Student: Which surface of the target does this minibinder cover?

Tutor: It lies on dethiobiotin synthetase, across a largely nonpolar patch formed by strands, a neighbouring helix and the loops around them. All structures and outcomes here are model predictions, not experimental results.

Student: Here is the target: MATQVAVCGPAECTDEEAAQARRVGELLAERGATVLCGGGGGVMAAVAAGARSRGGTVVGVRPDDGSEVASPDLTVTVVTNMGQARNAVIVWSADAVISVGGSWGTLSEIALAMRRGGIPVVALGGWRVVTADGAPVPGVTWADGPEQAVGEALRRRPRSAAGR

And the 84-residue starting binder: GLRVRLNDVKNLEDAKIVARAIAKAALKFGLYGLFIAIARALLRKLPKKDKEEFLREVERLAEEYVPDDKEAREKVMRRVREAQ

Backbone model:
């Protein structure tokens, strides 16, 4: 079965964030991964467009009741009517999570991914989560570009040296 | 309620991709209604010649993600098959 990578990011983003998300989508599709996303605008639209430009599969998991416009680049649109609770479906379906850019919504998806555990979580740009002393919180891999982000997300781990 | 809108799902392999994509979340975390809704929508879209193979994939996913609850797996399969 193809690796499923959730790509999260704000519905409104900068041109640079869109370019990075598009490149992430292209690379994931070239590596044969299925992209999971929220199916909306901004980073979600850019990653979907990038993946589709390379013939990739994109599954969009939508929060609304079907009345809102989804990205035109989804292979499948799953309309959940769950509102923000749909973020858990995206994260729990994933074998890895990449975030591009930052927002409270994107932060919530990173937190869900970290809490569920057991998969790589890679942040490209966006917000940095730190402790009160300013140290980065553990567990999130911070990437400098789309190639590194996809590489880290798809890094094959030995049978997990920790036993998983 | 839950709905599936199926863009570009044209054949059995596409249907399997969708079912696999959602199965981990839906079945492993007990969202059986979501999985059933998606699987039924996909089953209805498939030509008759492909339905049985798709149902075998649904059953395999249920076995993979709900290994310890035979009653839940049987309920899922029963409800999906009702869409035939």
């Amino acid at each position: 079965m193809a690796t499923q990578v959730a790509v999260c990011g704000p519905a409104e983003c900068t041109d640079e964030e869109a370019a990075q998300a598009r490149r992430v989508g292209e690379l994931l599709a070239e590596r044969g991964a299925t992209v999971l996303c929220g199916g909306g605008g901004g980073v979600m639209a850019a990653v979907a467009a990038g993946a589709r430009s390379r013939g990739g599969t994109v599954v969009g998991v939508r929060p609304d009741d079907g009345s809102e416009v989804a990205s035109p680049d989804l292979t499948v649109t799953v309309v959940t009517n769950m509102g923000q609770a749909r973020n858990a479906v995206i994260v729990w379906s994933a074998d890895a999570v990449i975030s591009v850019g930052g927002s409270w919504g994107t932060l919530s998806e990173i937190a869900l991914a970290m809490r569920r555990g057991g998969i790589p979580v890679v942040a490209l740009g966006g917000w940095r989560v730190v402790t009160a002393d300013g140290a980065p919180v553990p567990g999130v891999t911070w990437a400098d570009g789309p190639e590194q982000a996809v590489g880290e997300a798809l890094r094959r781990r030995p049978r997990s040296a920790a036993g998983r | 309620g839950l709905r599936v809108r199926l863009n570009d799902v044209k054949n059995l392999e596409d249907a399997k991709i969708v079912a696999r994509a959602i199965a981990k979340a839906a079945l492993k975390f007990g969202l059986y209604g979501l999985f059933i809704a998606i699987a039924r929508a996909l089953l209805r879209k498939l030509p008759k010649k492909d339905k049985e193979e798709f149902l075998r994939e649904v059953e395999r996913l249920a076995e993979e993600y709900v290994p310890d609850d035979k009653e839940a797996r049987e309920k899922v399969m029963r409800r999906v098959r009702e869409a035939q």

Each step mutates the best binder so far, the parent sequence. Binder Val9 rests on target Val76, while binder Glu64 grazes target Met1. Do V9A and E64V make the association less stable?

Tutor: No, predicted stability is about the same, so the parent sequence stays. Ala9 has no lasting contact, but new ones elsewhere may compensate, including a hydrogen bond from binder Asn7 to the backbone of target Leu74.

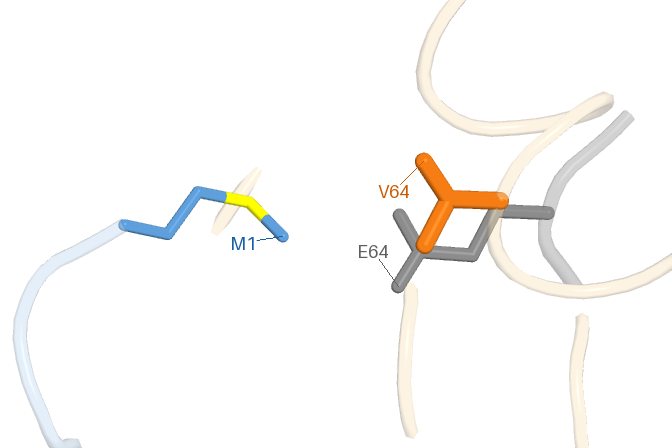
E64V with target Met1, showing the old side chain in gray, the new in orange and target residues in blue. In every panel, a dashed line is a polar contact in that particular model; only those that persist from model to model count as bonds in the text.

Student: Binder Arg3, in the strand, brushes target Asp65, Val79 and Thr80. If R3Y were made with E64L, would binding suffer?

Tutor: No, it is expected to hold steady, and neither mutation is kept. Tyr3 lies against target Val79 and pairs with its backbone, a hydrogen bond that needs no particular side chain.

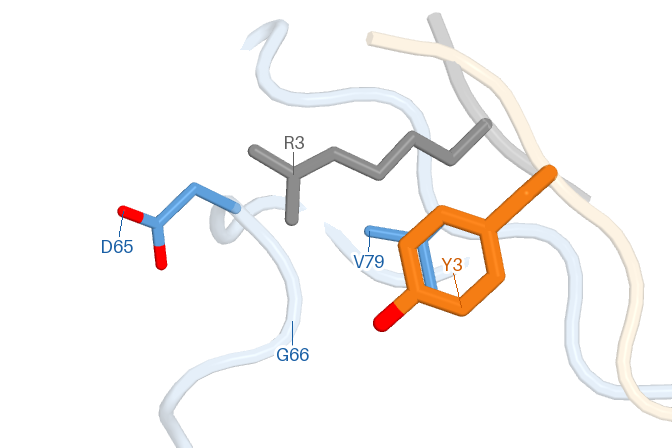
R3Y with target Asp65, Gly66 and Val79.

Student: Binder Asp8, in a loop, lightly touches target Leu74 and Thr75. Do D8P and E64K make this a weaker binder?

Tutor: Yes, weaker in the prediction, with no reliable placement on the target. Proline may restrict the loop, though the charge reversal at position 64 could also matter.

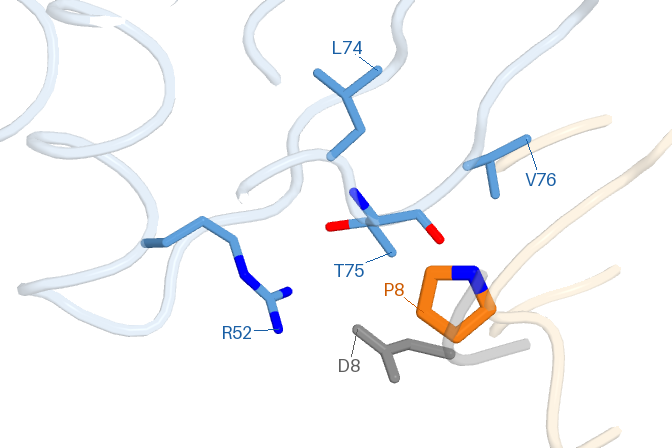
D8P overlaid on the parent pose, with target Arg52, Leu74 and Thr75.

Student: Binder Phe29, in the first helix, leans on target Trp92. Should F29Y be considered a gain-of-binding variant?

Tutor: No, it is predicted to lose binding, and its pose is uncertain. The only addition is a hydroxyl, which may be costly to bury against this nonpolar surface.

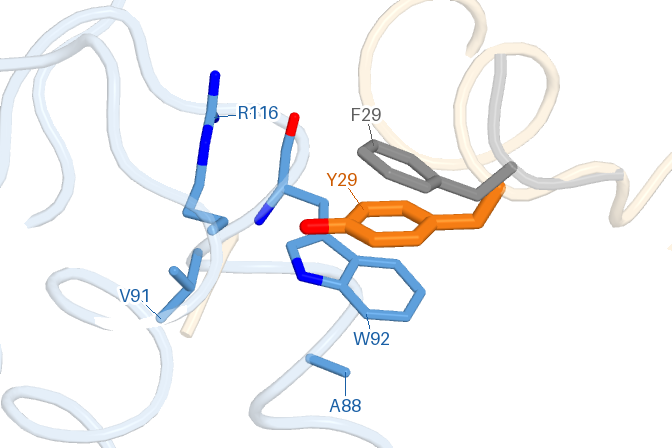
F29Y overlaid on the parent pose, with target Ala88, Val91 and Trp92.

Student: Does V9T, at the loop contact with target Val76, render the binder less effective?

Tutor: No, it is modelled as equally effective and is not kept. Thr9 makes no steady contact, while binder Leu6 meets target Val76. As with alanine, this suggests Val9 is dispensable.

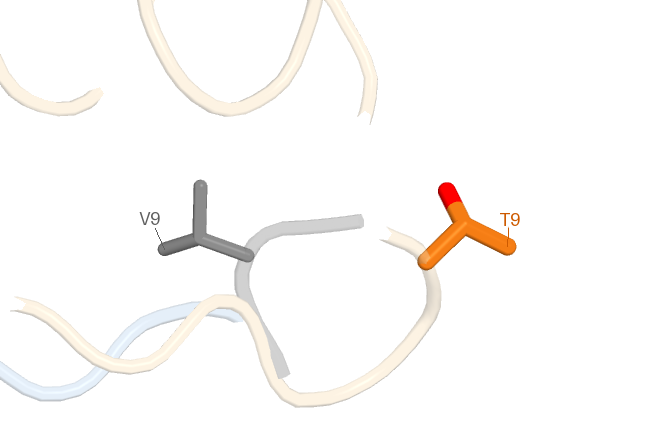
V9T, with the old binder overlaid on the new pose.

Student: Binder Ala21 touches target Val59, and its backbone hydrogen-bonds to target Gln4 and Ser93. Binder Lys24 forms a salt bridge with target Asp95. Would A21Y with K24S be preferred over the parent sequence?

Tutor: No, the parent sequence is predicted to bind better. The variant finds no dependable pose. Tyrosine may crowd the first helix's contact face, and serine removes a charge, but their effects cannot be separated.

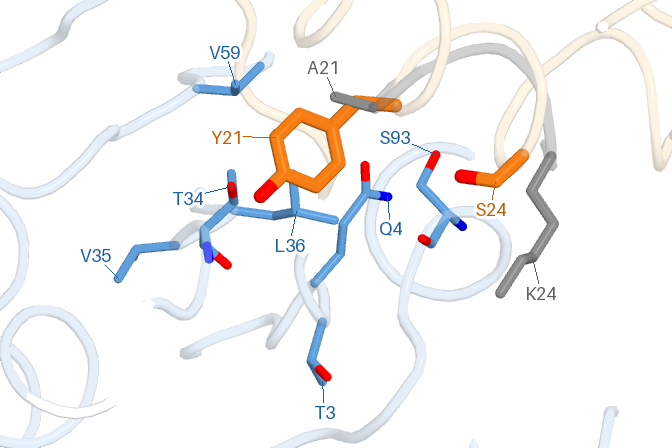
A21Y and K24S overlaid on the parent pose, with target Gln4, Val59 and Ser93.

Student: Binder Arg5 hydrogen-bonds to the backbone of target Gly66 and rests on target Val79. Binder Asn7 skims target Thr75 through Thr77. Do R5L and N7W destabilize the association?

Tutor: Yes, the computed association is less stable, with no clear docking. Losing arginine's hydrogen bond or putting a bulky ring beside the target strand could be responsible.

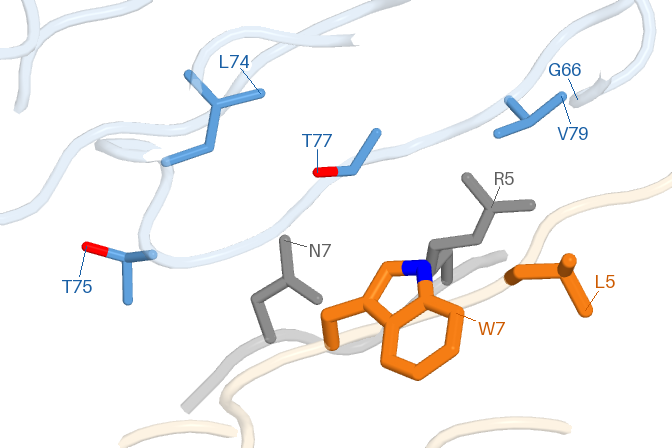
R5L and N7W overlaid on the parent pose, with target Gly66, Thr75 and Val79.

Student: Binder Val18, in the first helix, sits against target Val76. Would binding suffer with V18F and E64W?

Tutor: Yes, predicted binding suffers, and the placement is doubtful. Phenylalanine may be too large for valine's space, although the tryptophan cannot be excluded as a cause.

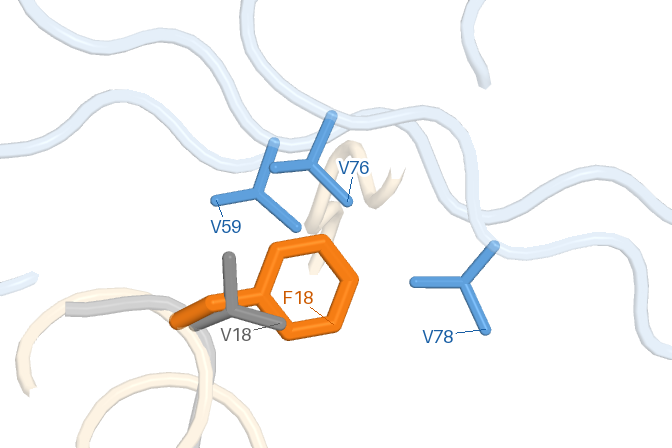
V18F overlaid on the parent pose, with target Val59, Val76 and Val78.

Student: Binder Lys24 pairs with target Asp95, and binder Ala25 nestles against target Val89, Trp92 and Ser93. Is K24R with A25G a gain-of-binding variant?

Tutor: Yes, the predicted gain is large, and this becomes the parent sequence. Arg24 keeps the salt bridge and hydrogen-bonds to the backbones of target Ala94 and Arg164, despite the like charge of nearby target Arg116. The backbone of Gly25 bonds to target Ser93. Arginine's extra donors may help, or losing a methyl may let the helix settle closer.

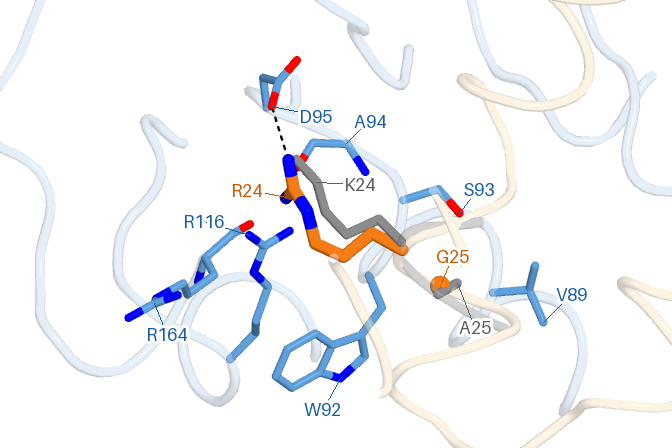
K24R and A25G with target Trp92, Ser93, Ala94, Asp95 and Arg164.

Student: Binder Ala21 still bonds to target Gln4, and binder Leu31, in a loop, grazes target Met82 and Val89. Do A21L and L31I render the binder less effective?

Tutor: Yes, far less effective by prediction, with no trustworthy pose. Both larger residues tried at position 21 accompany losses, suggesting limited room, though neither comes alone.

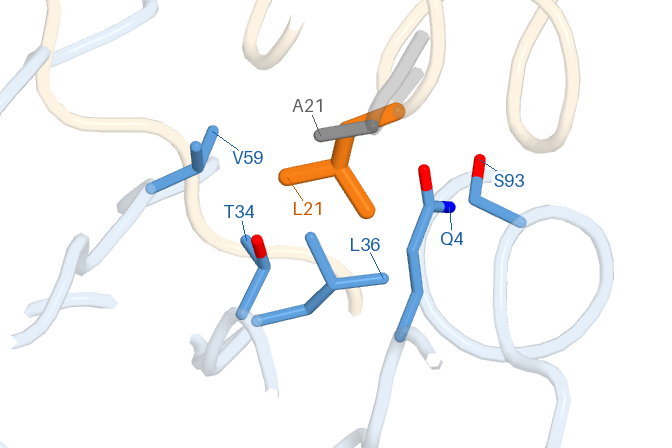
A21L overlaid on the parent pose, with target Gln4, Leu36 and Val59.

Student: Binder Arg24 has its polar network around target Asp95, while binder Tyr65, in the third helix, has no stable contact. Would R24M with Y65P be preferred for engaging the target?

Tutor: No, the parent sequence is expected to bind far better. The variant's position is unresolved. Methionine cannot form the salt bridge, and proline may disrupt its own helix.

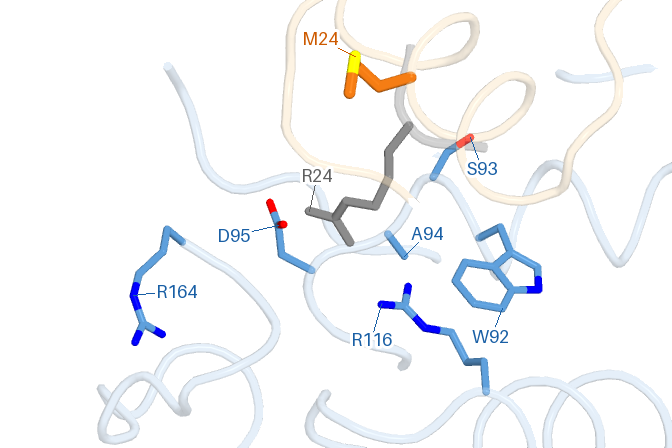
R24M with target Ala94, Asp95 and Arg164.

Student: Binder Ile38, in the second helix, presses on target Val78. Does I38V make the association less stable?

Tutor: No, the modelled association becomes far more stable, and the mutation is carried forward. Val38 still meets target Val78. Binder Asp8 gains a backbone pairing with target Thr75 and binder Ala21 reaches target Val59, while binder Arg3 loses its packing against target Val79. Trimming one carbon probably lets the surrounding surfaces fit better.

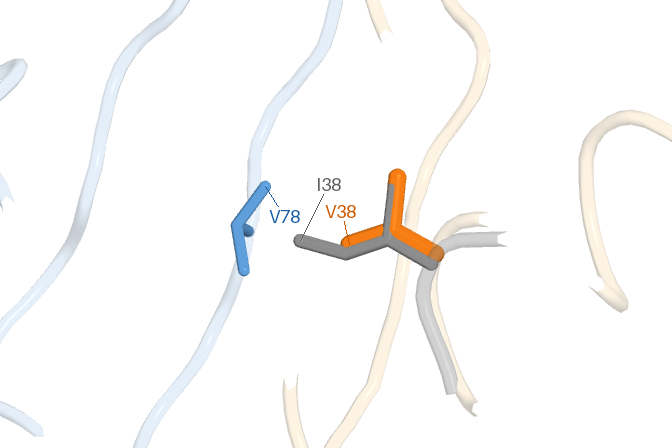
I38V with target Val78.

Student: Binder Phe29 now touches target Ala88 and Trp92, while binder Lys45, in the second helix, has no persistent contact. If F29L and K45H were made, would binding suffer?

Tutor: No, predicted binding actually improves, and both join the parent sequence. Leu29 keeps those partners and adds target Val89, whereas His45 has no steady partner. Leucine may fit this surface better than a flat ring, but its effect is not isolated.

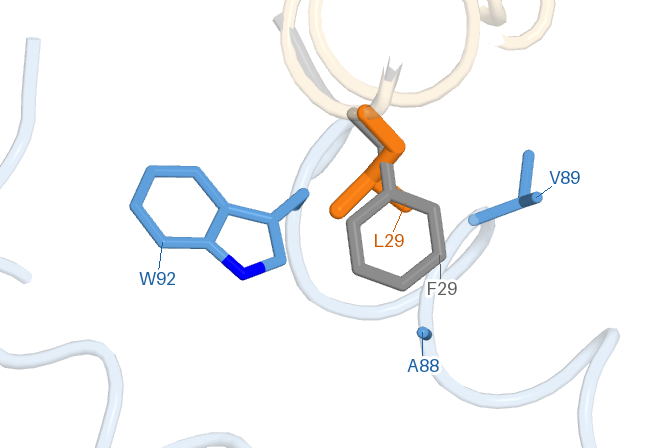
F29L with target Ala88, Val89 and Trp92.

Student: Binder Val4, in the strand, brushes target Val76 and Thr77, and binder Arg24 engages target Trp92, Ala94 and Asp95. Can you tell me whether V4A with R24K makes a weaker binder?

Tutor: Not weaker, just equivalent in the prediction, so the parent sequence stands. Lys24 loses those contacts and stays near target Arg116, while binder Leu34 picks up target Thr80. The contacts do not readily explain the tie, which hints that arginine itself is not essential.

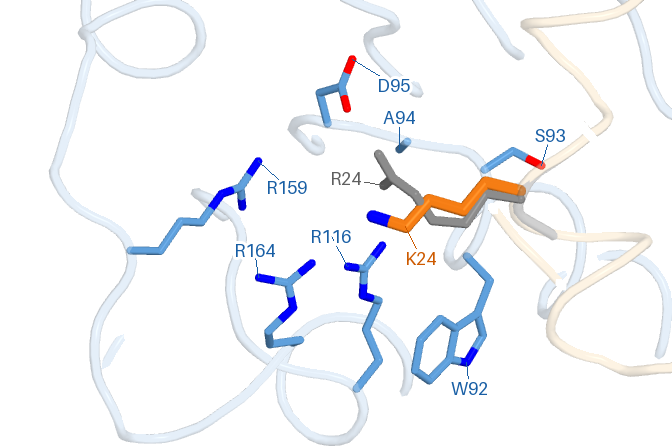
R24K with target Trp92, Asp95 and Arg116.

Student: Binder Arg60, in the third helix, only just reaches target Met1. Should R60Q count as a gain of binding?

Tutor: No, the computed effect is neutral, and it is not kept. Gln60 has no lasting contact, so that light touch probably contributes little.

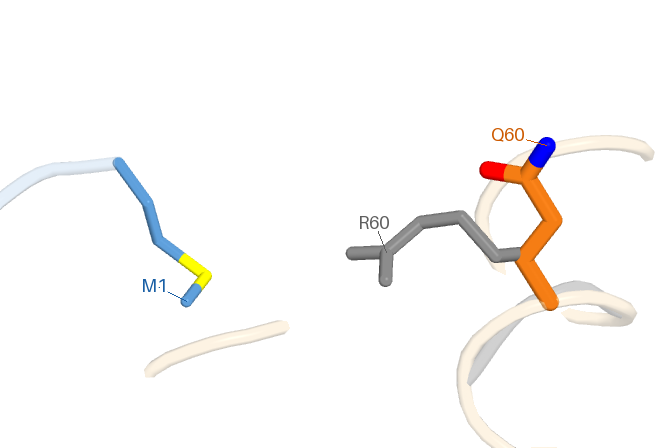
R60Q with target Met1.

Student: Binder Val18 rests on target Val76, and binder Arg24 bridges to target Asp95. Do V18Q and R24I render the binder less effective?

Tutor: Yes, predicted binding is far poorer, and no convincing pose emerges. Glutamine brings a polar group to a nonpolar contact, and isoleucine removes the positive charge. Either could explain the loss.

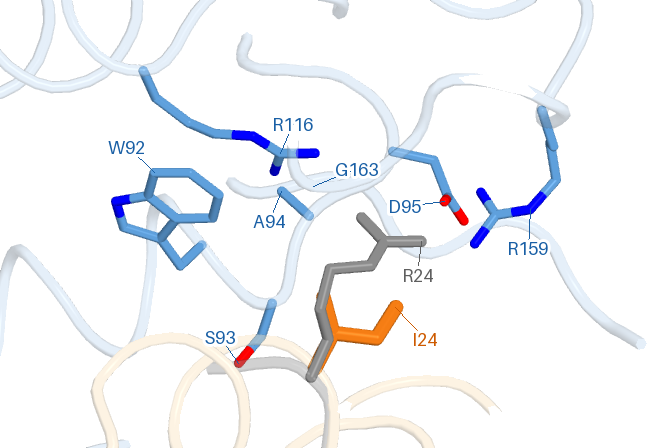
R24I with target Trp92, Ala94 and Asp95.

Student: Which design ranks best overall?

Tutor: The one carrying K24R, A25G, F29L, I38V and K45H, which is predicted to bind far better than the start: GLRVRLNDVKNLEDAKIVARAIARGALKLGLYGLFIAVARALLRHLPKKDKEEFLREVERLAEEYVPDDKEAREKVMRRVREAQ

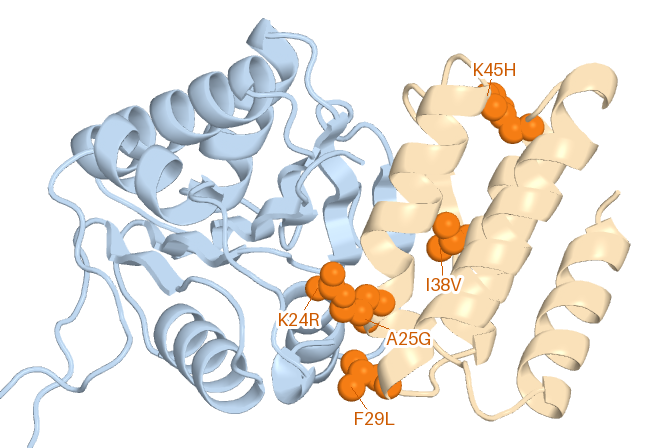
The whole final complex, with the target pale blue, the binder pale orange and side chains that differ from the start as orange spheres.

Student: What does this target want from a binder?

Tutor: The predictions favor a close fit made with modest side chains. On the first helix, binder Ala21 and Gly25 stay small near target Ser93, binder Val18 covers target Val76, and binder Leu29 meets target Ala88, Val89 and Trp92. On the second, valine at position 38 suits target Val78 better than isoleucine, the clearest gain from a single mutation.

They also favor polar contacts around that core. Binder Arg3, Arg5, Asn7 and Asp8 pair their backbones with target Val79, Thr77 and Thr75. Binder position 24, near target Asp95, appears to prefer a positive residue, either arginine or lysine, while positions 9 and 60 seem tolerant.

The predictions argue against tyrosine at binder position 29. More tentatively, because these mutations come in pairs, they disfavor bulk at 21, an aromatic or polar residue at 18, an uncharged residue at 24, and proline or tryptophan in the loop after the strand.